The starting design was an antibody Fv modelled against gas vesicle protein F (GvpF) of Haloferax mediterranei. Its heavy chain closed around one target loop, while light-chain CDR-L1 lay across a neighbouring surface.

Target sequence: MSDNLYTYGVIEQEDIELEIDGVAGAERVYTVDYRTLSAVVSDIDTTDPERTDEDVQVHNTVLQHVLEYDGGRTVVPMSFGMAFKNGRTLKGVMRGARRALRSALNDIEGTVELGVKIITSSEGGVSHDAIRADIGDRLSELSINETENDLFSDRLVVNKSYLVARDRRDDFDAAIDTIEEEYGDELTVQYTGPWAPYNFVDIHIGADQQRGR

Starting design: VH: EVQLVESGGGLVKPGGSLRLSCAASGFTFSKYAMHWVRQTPEKRLEWVATISYGGSYTYFPDSVKGRFTISRDNAKNSLYLQMNSLRAEDTAVYYCARHTYYDLWYDHNAFDVWGQGTTVTVSS VL: DIVMTQTPLSLSVTPGQPASISCKSSQRLYHSYNEHYLNWYLQKPGQSPQLLIYYVSKRASGVPDRFSGSGSGTDFTLKISRVEAEDVGVYYCMQATHRPWTFGGGTKVEIK

Computed backbone of the complex, before any changes:
Amino acid sequence: MSDNLYTYGVIEQEDIELEIDGVAGAERVYTVDYRTLSAVVSDIDTTDPERTDEDVQVHNTVLQHVLEYDGGRTVVPMSFGMAFKNGRTLKGVMRGARRALRSALNDIEGTVELGVKIITSSEGGVSHDAIRADIGDRLSELSINETENDLFSDRLVVNKSYLVARDRRDDFDAAIDTIEEEYGDELTVQYTGPWAPYNFVDIHIGADQQRGR
Amino acid sequence: EVQLVESGGGLVKPGGSLRLSCAASGFTFSKYAMHWVRQTPEKRLEWVATISYGGSYTYFPDSVKGRFTISRDNAKNSLYLQMNSLRAEDTAVYYCARHTYYDLWYDHNAFDVWGQGTTVTVSS
Amino acid sequence: DIVMTQTPLSLSVTPGQPASISCKSSQRLYHSYNEHYLNWYLQKPGQSPQLLIYYVSKRASGVPDRFSGSGSGTDFTLKISRVEAEDVGVYYCMQATHRPWTFGGGTKVEIK
Repeated sequence: MSDNLYTYGVIEQEDIELEIDGVAGAERVYTVDYRTLSAVVSDIDTTDPERTDEDVQVHNTVLQHVLEYDGGRTVVPMSFGMAFKNGRTLKGVMRGARRALRSALNDIEGTVELGVKIITSSEGGVSHDAIRADIGDRLSELSINETENDLFSDRLVVNKSYLVARDRRDDFDAAIDTIEEEYGDELTVQYTGPWAPYNFVDIHIGADQQRGR
Repeated sequence: EVQLVESGGGLVKPGGSLRLSCAASGFTFSKYAMHWVRQTPEKRLEWVATISYGGSYTYFPDSVKGRFTISRDNAKNSLYLQMNSLRAEDTAVYYCARHTYYDLWYDHNAFDVWGQGTTVTVSS
Repeated sequence: DIVMTQTPLSLSVTPGQPASISCKSSQRLYHSYNEHYLNWYLQKPGQSPQLLIYYVSKRASGVPDRFSGSGSGTDFTLKISRVEAEDVGVYYCMQATHRPWTFGGGTKVEIK
């Protein structure tokens, strides 16, 4: 009999049970409590799940669903592949990481991550610096924090992730719509999310605490 | 047929300058971001510079920033590294490397073609 | 800067036997939503490096299926299911998630 648990992330203590697709063919995602924290988990037959593109997507879809389910909540996301022999082992790892998990939940409380790529219709039509300054000021004002990704294409003028409070999300959406309207056919905007704030949380559960397989 | 050929390496004194060139062939050079990567005498690999395919964006690690300049001439299928204020620790084999094809919507961040390298020795 | 630590530093393998190389990063390599720009390169004797694996587990063009990559977060592994004579060389992992992009120190693979 397998008691193994695959872990997606950690939330404030809450009883959740969802009948959705999980990693390795799981059909139920639920919570395991440790004090004021809950781990979002599913059942799994191994402690060393295979990393496939399909299951990485399932992992991220589960996290996105939990992020938005029933009014939404703060989610500290875990790396793909964190599986534990049983609930006792999982709770032991949560005990060891309790302060770090609490700190991470506090740092991202009430926020989501939004991704923005802005691509020009031509390589030389509009000043990239002017576009970056205009858009940067408008979106940064609506966000708590941002990170910038590298630009390898000269058509790519913005490639950023934004940490946005949930109560400012409608304003952020409206700003994106306004930018698209103002620039028309000169720009294409790729707008993604909401995501659990992967780029704004630095939680590390040590390899020596994790059942590495 | 895809090929990158570096040139311009040699012996130079500390504080000196060198300009490396990389000739590209067998692919549409102007559609690929390009890099310089060096391999030290201890066989460590170090990323040195990046340039976007049109030249608008460049990136450097702190160890060379302000001393090295990367440029390209897409009409000549050529990539360049200007190295100034050279130090002993800049001694290495310098490779030019092609970035994986950049889909504007999806990026693979790897170096899929490397040249044979050109040796730079910084010594008194 | 992110430090990439490879183990072992060298490996002698009987032809036809498996080999496994570990690469550990000093920080998580998340780019966005479990995306990891973790690559593996092989430098054969007297040659320049060549791309072997990118995106943790994707084989570059022309790379045999005996090579596989796995891992996430901070722990990554390259496996060779059956080592052949042409696999001799130094294997380097590289992270391209956070600038400056950094390489592991290398693992030398030899045939016994």

Residues are numbered sequentially along each chain, not by an antibody scheme. Target F152 sat among heavy-chain A33, T50, S52, H99, Y102 and N109 and light-chain W101, and heavy-chain residues 52–56 in CDR-H2 hydrogen-bonded to target D154. All structures and rankings here were computed, not measured. Each mutant was built on and compared with the reference, the best design up to that point.

Heavy-chain Y106T replaced a CDR-H3 tyrosine that only grazed target K117. It was predicted to be neutral and was not kept. Threonine made the same marginal contact, suggesting that the ring contributed little.

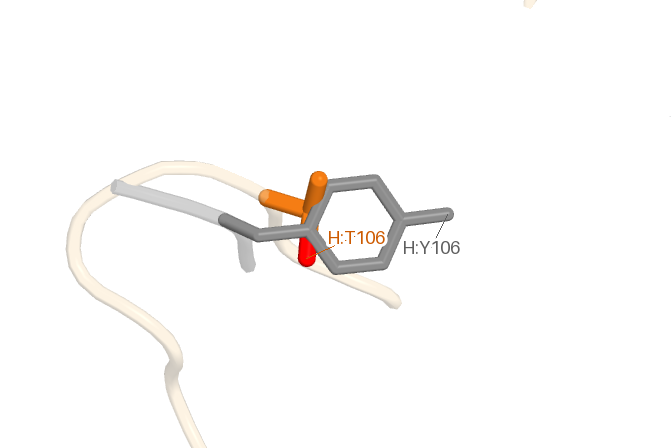
Heavy-chain Y106T, with the old side chain gray and the new one orange; target residues, blue in close-ups, are too distant to appear here. Each close-up shows one of several predicted models, with close polar atoms joined by dashes; a bond that most other predictions lack is treated as absent in the text.

Heavy-chain N109V changed a CDR-H3 residue lying against target F152. The mutant outperformed the starting design in silico and became the reference. Valine kept the contact, and heavy-chain D107 gained a salt bridge to target K117. An aliphatic surface probably suited the phenyl ring better than a polar amide did.

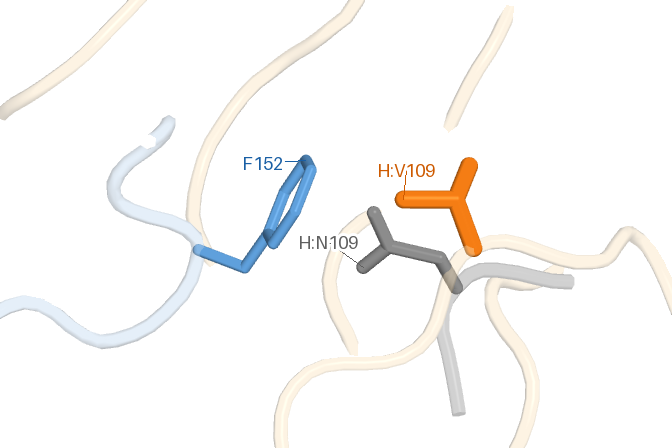
Heavy-chain N109V beside target F152.

Heavy-chain S52I+S56N altered two CDR-H2 serines that hydrogen-bonded to target D154, with S52 also touching target F152. This mutant ranked far lower and was discarded. It could not be placed reliably on the target, so its contacts were unknown. Isoleucine may have crowded the loop while removing a hydroxyl partner for the aspartate, but neither replacement was tested alone.

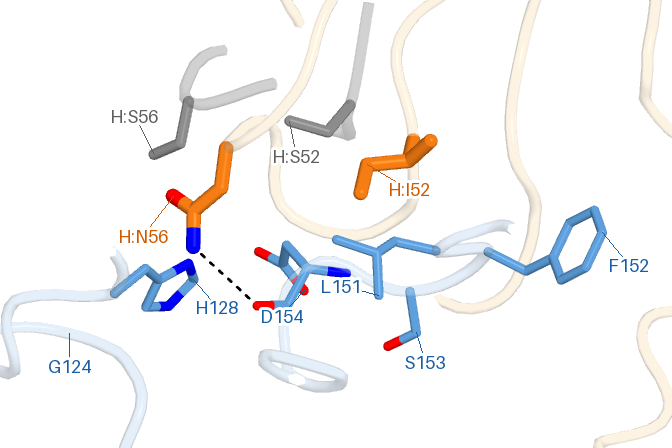
Heavy-chain S52I+S56N with target residues including F152, S153 and D154.

In heavy-chain S56Y + light-chain S32G, the same partner of target D154 was changed along with a CDR-L1 serine at the edge of target Y198 and N199. The calculation showed no clear preference, and the reference stood. Heavy-chain Y56 retained the backbone hydrogen bond to D154, rested against target H128 and bonded to target D129. The serine hydroxyl at position 56 thus appeared replaceable.

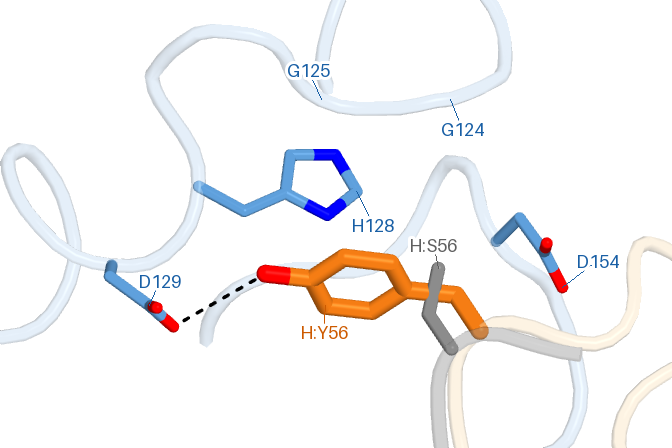
Heavy-chain S56Y with target residues including H128, D129 and D154.

Heavy-chain W105S+D107W moved a tryptophan along CDR-H3. W105 had covered target strand residues I119, T188 and Q190, while D107 had bonded to target K117 and N159. The pair was disfavored by the calculation and dropped. S105 kept only a backbone bond to K117, and W107 met target F152, S153 and L156 as heavy-chain Y102 lost contact with the first two. The new ring apparently took over an existing role without making up for the lost strand contacts.

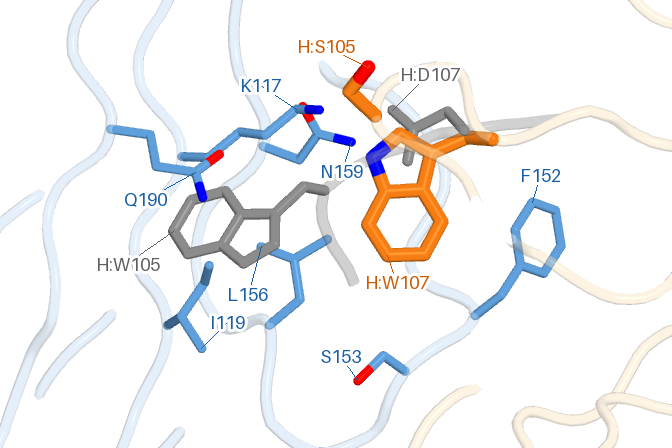
Heavy-chain W105S+D107W with target residues including K117, I119, F152 and Q190.

Heavy-chain V109K + light-chain Y33E replaced the valine beside target F152 and a CDR-L1 tyrosine that contacted target W195 and N60. The mutant was inferior by the score and was not retained. K109 still touched F152, and E33 reached target T192 and W195, but the pose shifted and CDR-H3 lost hydrogen bonds and its salt bridge to target K117. Those losses may explain the result, though either replacement could have caused them.

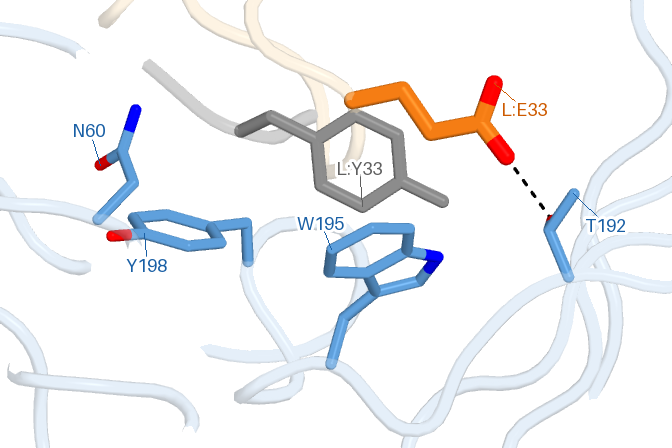
Light-chain Y33E with target N60, T192, W195 and Y198.

Heavy-chain L104F+D107E enlarged the leucine on target I119 and lengthened the aspartate paired with target K117. It ranked about level with the reference, which was unchanged. F104 added contacts with target S153 and R155, and E107 preserved the salt bridge. Heavy-chain W105, however, lost contact with I119 and its bond to K117, possibly offsetting the gains.

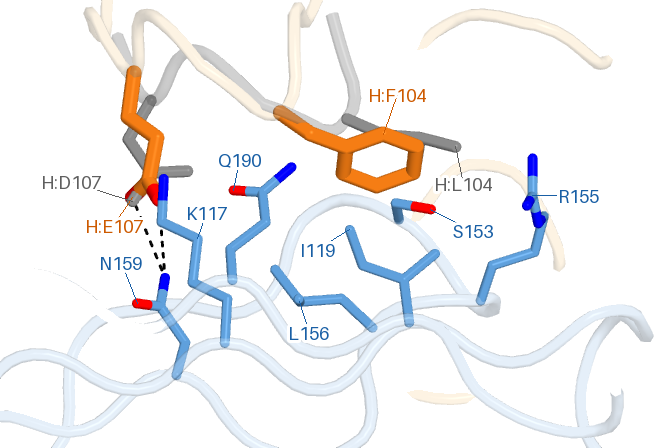
Heavy-chain L104F+D107E with target residues including K117, I119, R155 and N159.

Heavy-chain V109R + light-chain H36D changed the valine on target F152 and a CDR-L1 histidine that scarcely reached target R51 and S79. The combination was predicted to be beneficial, and both replacements were carried forward. R109 stayed against F152 and formed a salt bridge with target D150, while D36 formed one with R51. Heavy-chain D107 traded its bridge to target K117 for contact with F152. Charge complementarity probably helped, with the arginine's aliphatic stem standing in for valine, but the two contributions could not be separated.

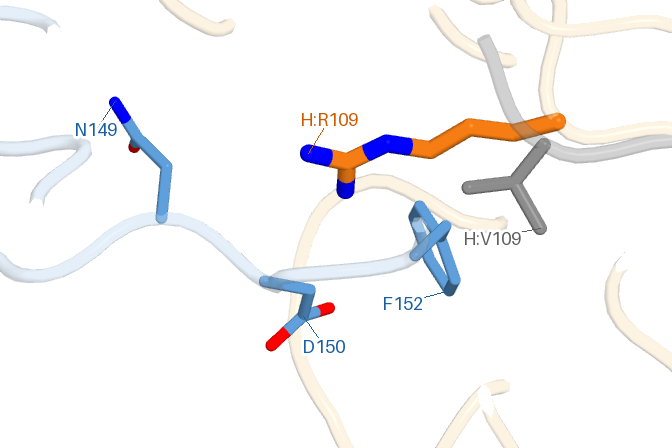
Heavy-chain V109R with target N149, D150 and F152.

Heavy-chain Y53R+L104Y replaced the leucine on target I119 and a CDR-H2 tyrosine whose side chain contacted target E123 and S153. The predicted effect was neutral, so neither was adopted. R53 kept the backbone bonds to target F152 and D154 but lost E123 and lay near the positive target R155. Y104 added contacts with target S153 and L156, which may have balanced that repulsion.

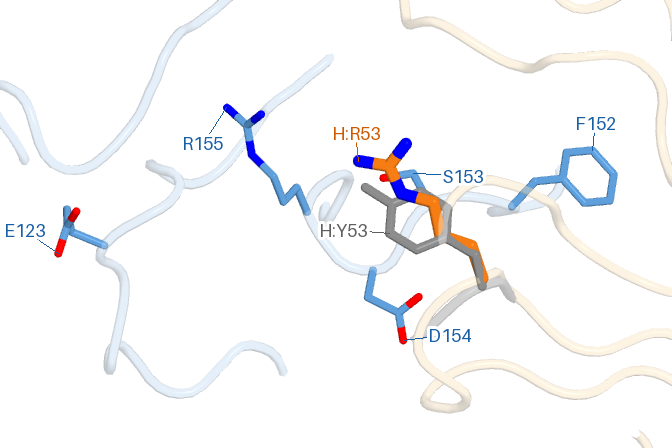
Heavy-chain Y53R with target residues including E123, S153 and R155.

Heavy-chain Y57A removed a CDR-H2 ring that lay against target R132, L151, S153 and D154 and hydrogen-bonded to R132 and the target L156 backbone. It underperformed in silico by a wide margin and was rejected. No dependable pose emerged. As the sole replacement, it implicated the tyrosine side chain, which probably braced the target loop in a way a methyl group could not.

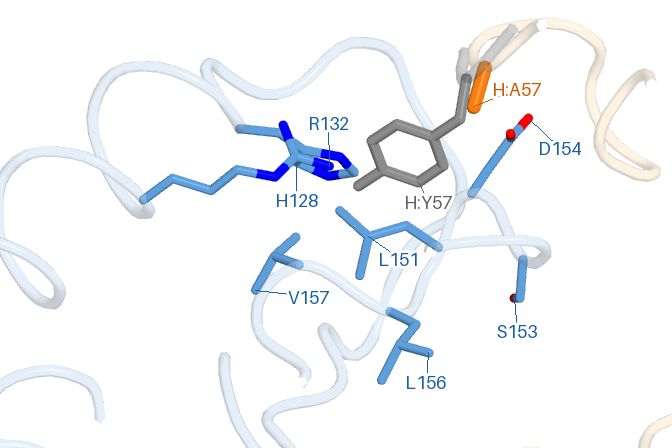
Heavy-chain Y57A with target residues including R132, L151, D154 and L156.

Heavy-chain Y53S + light-chain W101Y shortened the tyrosine beside target E123 and S153 and exchanged the CDR-L3 tryptophan on target F152. This mutant ranked higher and became the reference. S53 preserved the backbone bonds to target F152 and D154, while Y101 gave up the F152 contact and hydrogen-bonded to target D150. Another partner for that aspartate was a plausible source of the gain, although neither replacement was made alone.

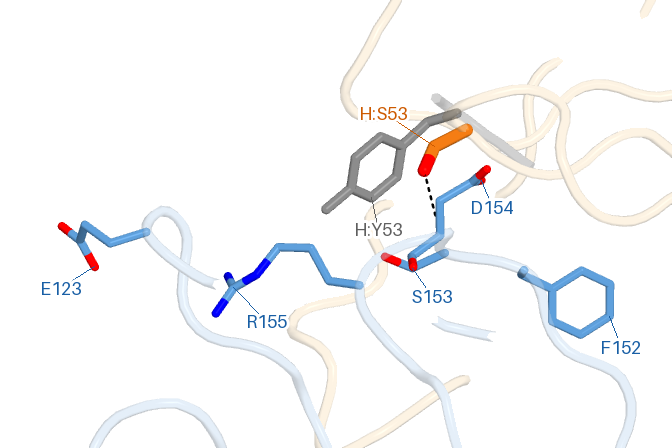
Heavy-chain Y53S with target residues including E123, F152 and D154.

Heavy-chain Y59M + light-chain H31K replaced a CDR-H2 tyrosine that touched target D150 and bonded to the target L151 backbone, and a CDR-L1 histidine by then barely in reach of target Y198. The mutant was comparable by the score and was set aside. M59 contacted target D150 and F152, and K31 bonded to target N149 and N199, perhaps compensating for the lost tyrosine bond.

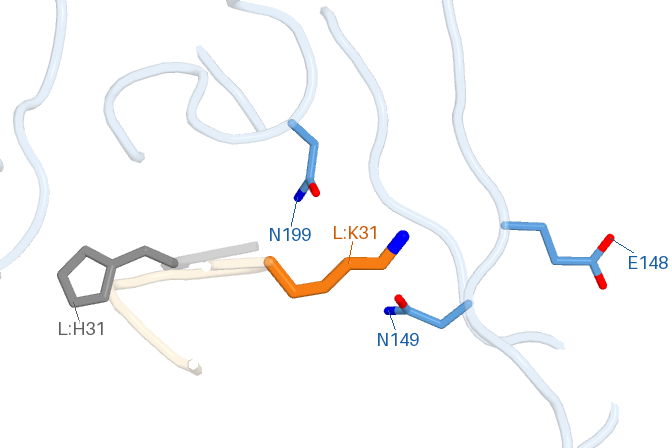
Light-chain H31K with target E148, N149 and N199, the old binder overlaid on the new pose.

Heavy-chain A33I+W105L enlarged the CDR-H1 alanine against target F152 and shrank the tryptophan spanning target K117, I119, T188 and Q190. The pair was predicted to be strongly deleterious and was not kept. The modelled complex was too uncertain to yield contacts. Crowding of F152, reduced coverage of the strands, or both could have been responsible.

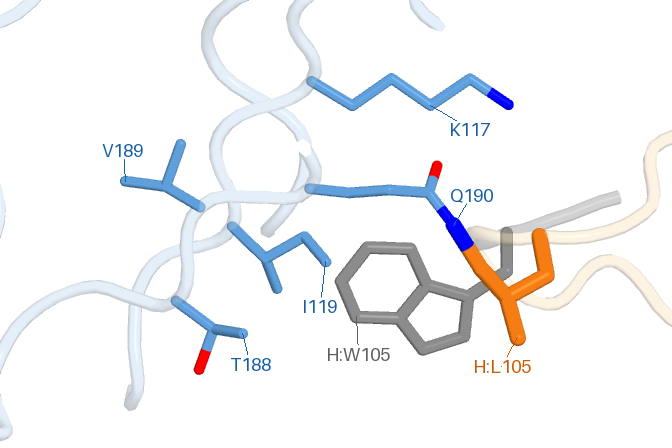
Heavy-chain W105L with target residues including K117, I119, T188 and Q190.

Heavy-chain S53Y + light-chain H31Y restored tyrosine where serine made backbone bonds to target F152 and D154, and replaced the histidine skimming target Y198. The ranking hardly moved, and the reference was retained. Y53 regained target S153, and Y31 engaged target N199. These added contacts brought no evident advantage, consistent with tolerance at both positions.

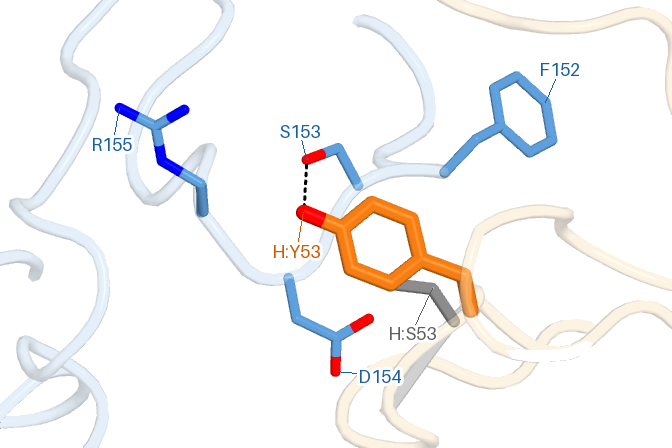
Heavy-chain S53Y with target F152, S153, D154 and R155.

The best design overall carried heavy-chain Y53S+N109R and light-chain H36D+W101Y. It ranked far higher than the starting design, and its interface was predicted with moderate confidence.

Final design: VH: EVQLVESGGGLVKPGGSLRLSCAASGFTFSKYAMHWVRQTPEKRLEWVATISSGGSYTYFPDSVKGRFTISRDNAKNSLYLQMNSLRAEDTAVYYCARHTYYDLWYDHRAFDVWGQGTTVTVSS VL: DIVMTQTPLSLSVTPGQPASISCKSSQRLYHSYNEDYLNWYLQKPGQSPQLLIYYVSKRASGVPDRFSGSGSGTDFTLKISRVEAEDVGVYYCMQATHRPYTFGGGTKVEIK

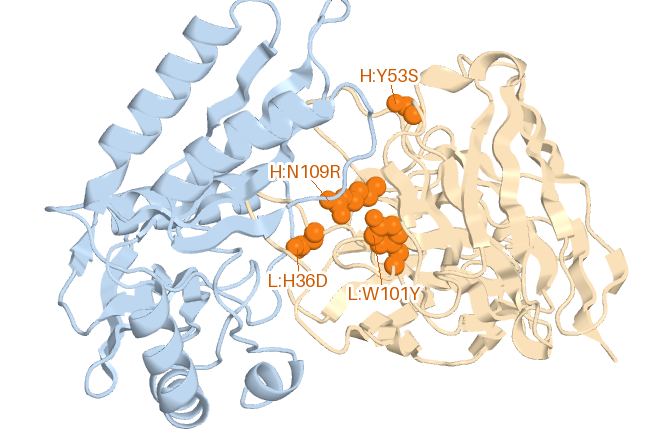
The final complex, with the target pale blue, the binder pale orange and side chains that differ from the start as orange spheres.

Taken together, the predictions favored a binder that enclosed target F152 and supplied polar partners to the aspartates on either side. On the heavy chain, this meant small residues at 33 and 52, CDR-H2 backbone bonds to target D154, tyrosine at 57, and tryptophan at 105 over the adjacent strands. Heavy-chain R109 offered both an aliphatic surface for F152 and a charge for target D150, which light-chain R99 and Y101 also engaged. An acidic residue at light-chain 36 complemented target R51. Heavy-chain 53, 56, 104 and 106 and light-chain 31 tolerated the alternatives tried.

The predictions argued most directly against truncating heavy-chain Y57. On the less certain evidence of paired replacements, they also disfavored added bulk at heavy-chain 33 or 52, a smaller residue at heavy-chain 105, and the combination heavy-chain V109K + light-chain Y33E.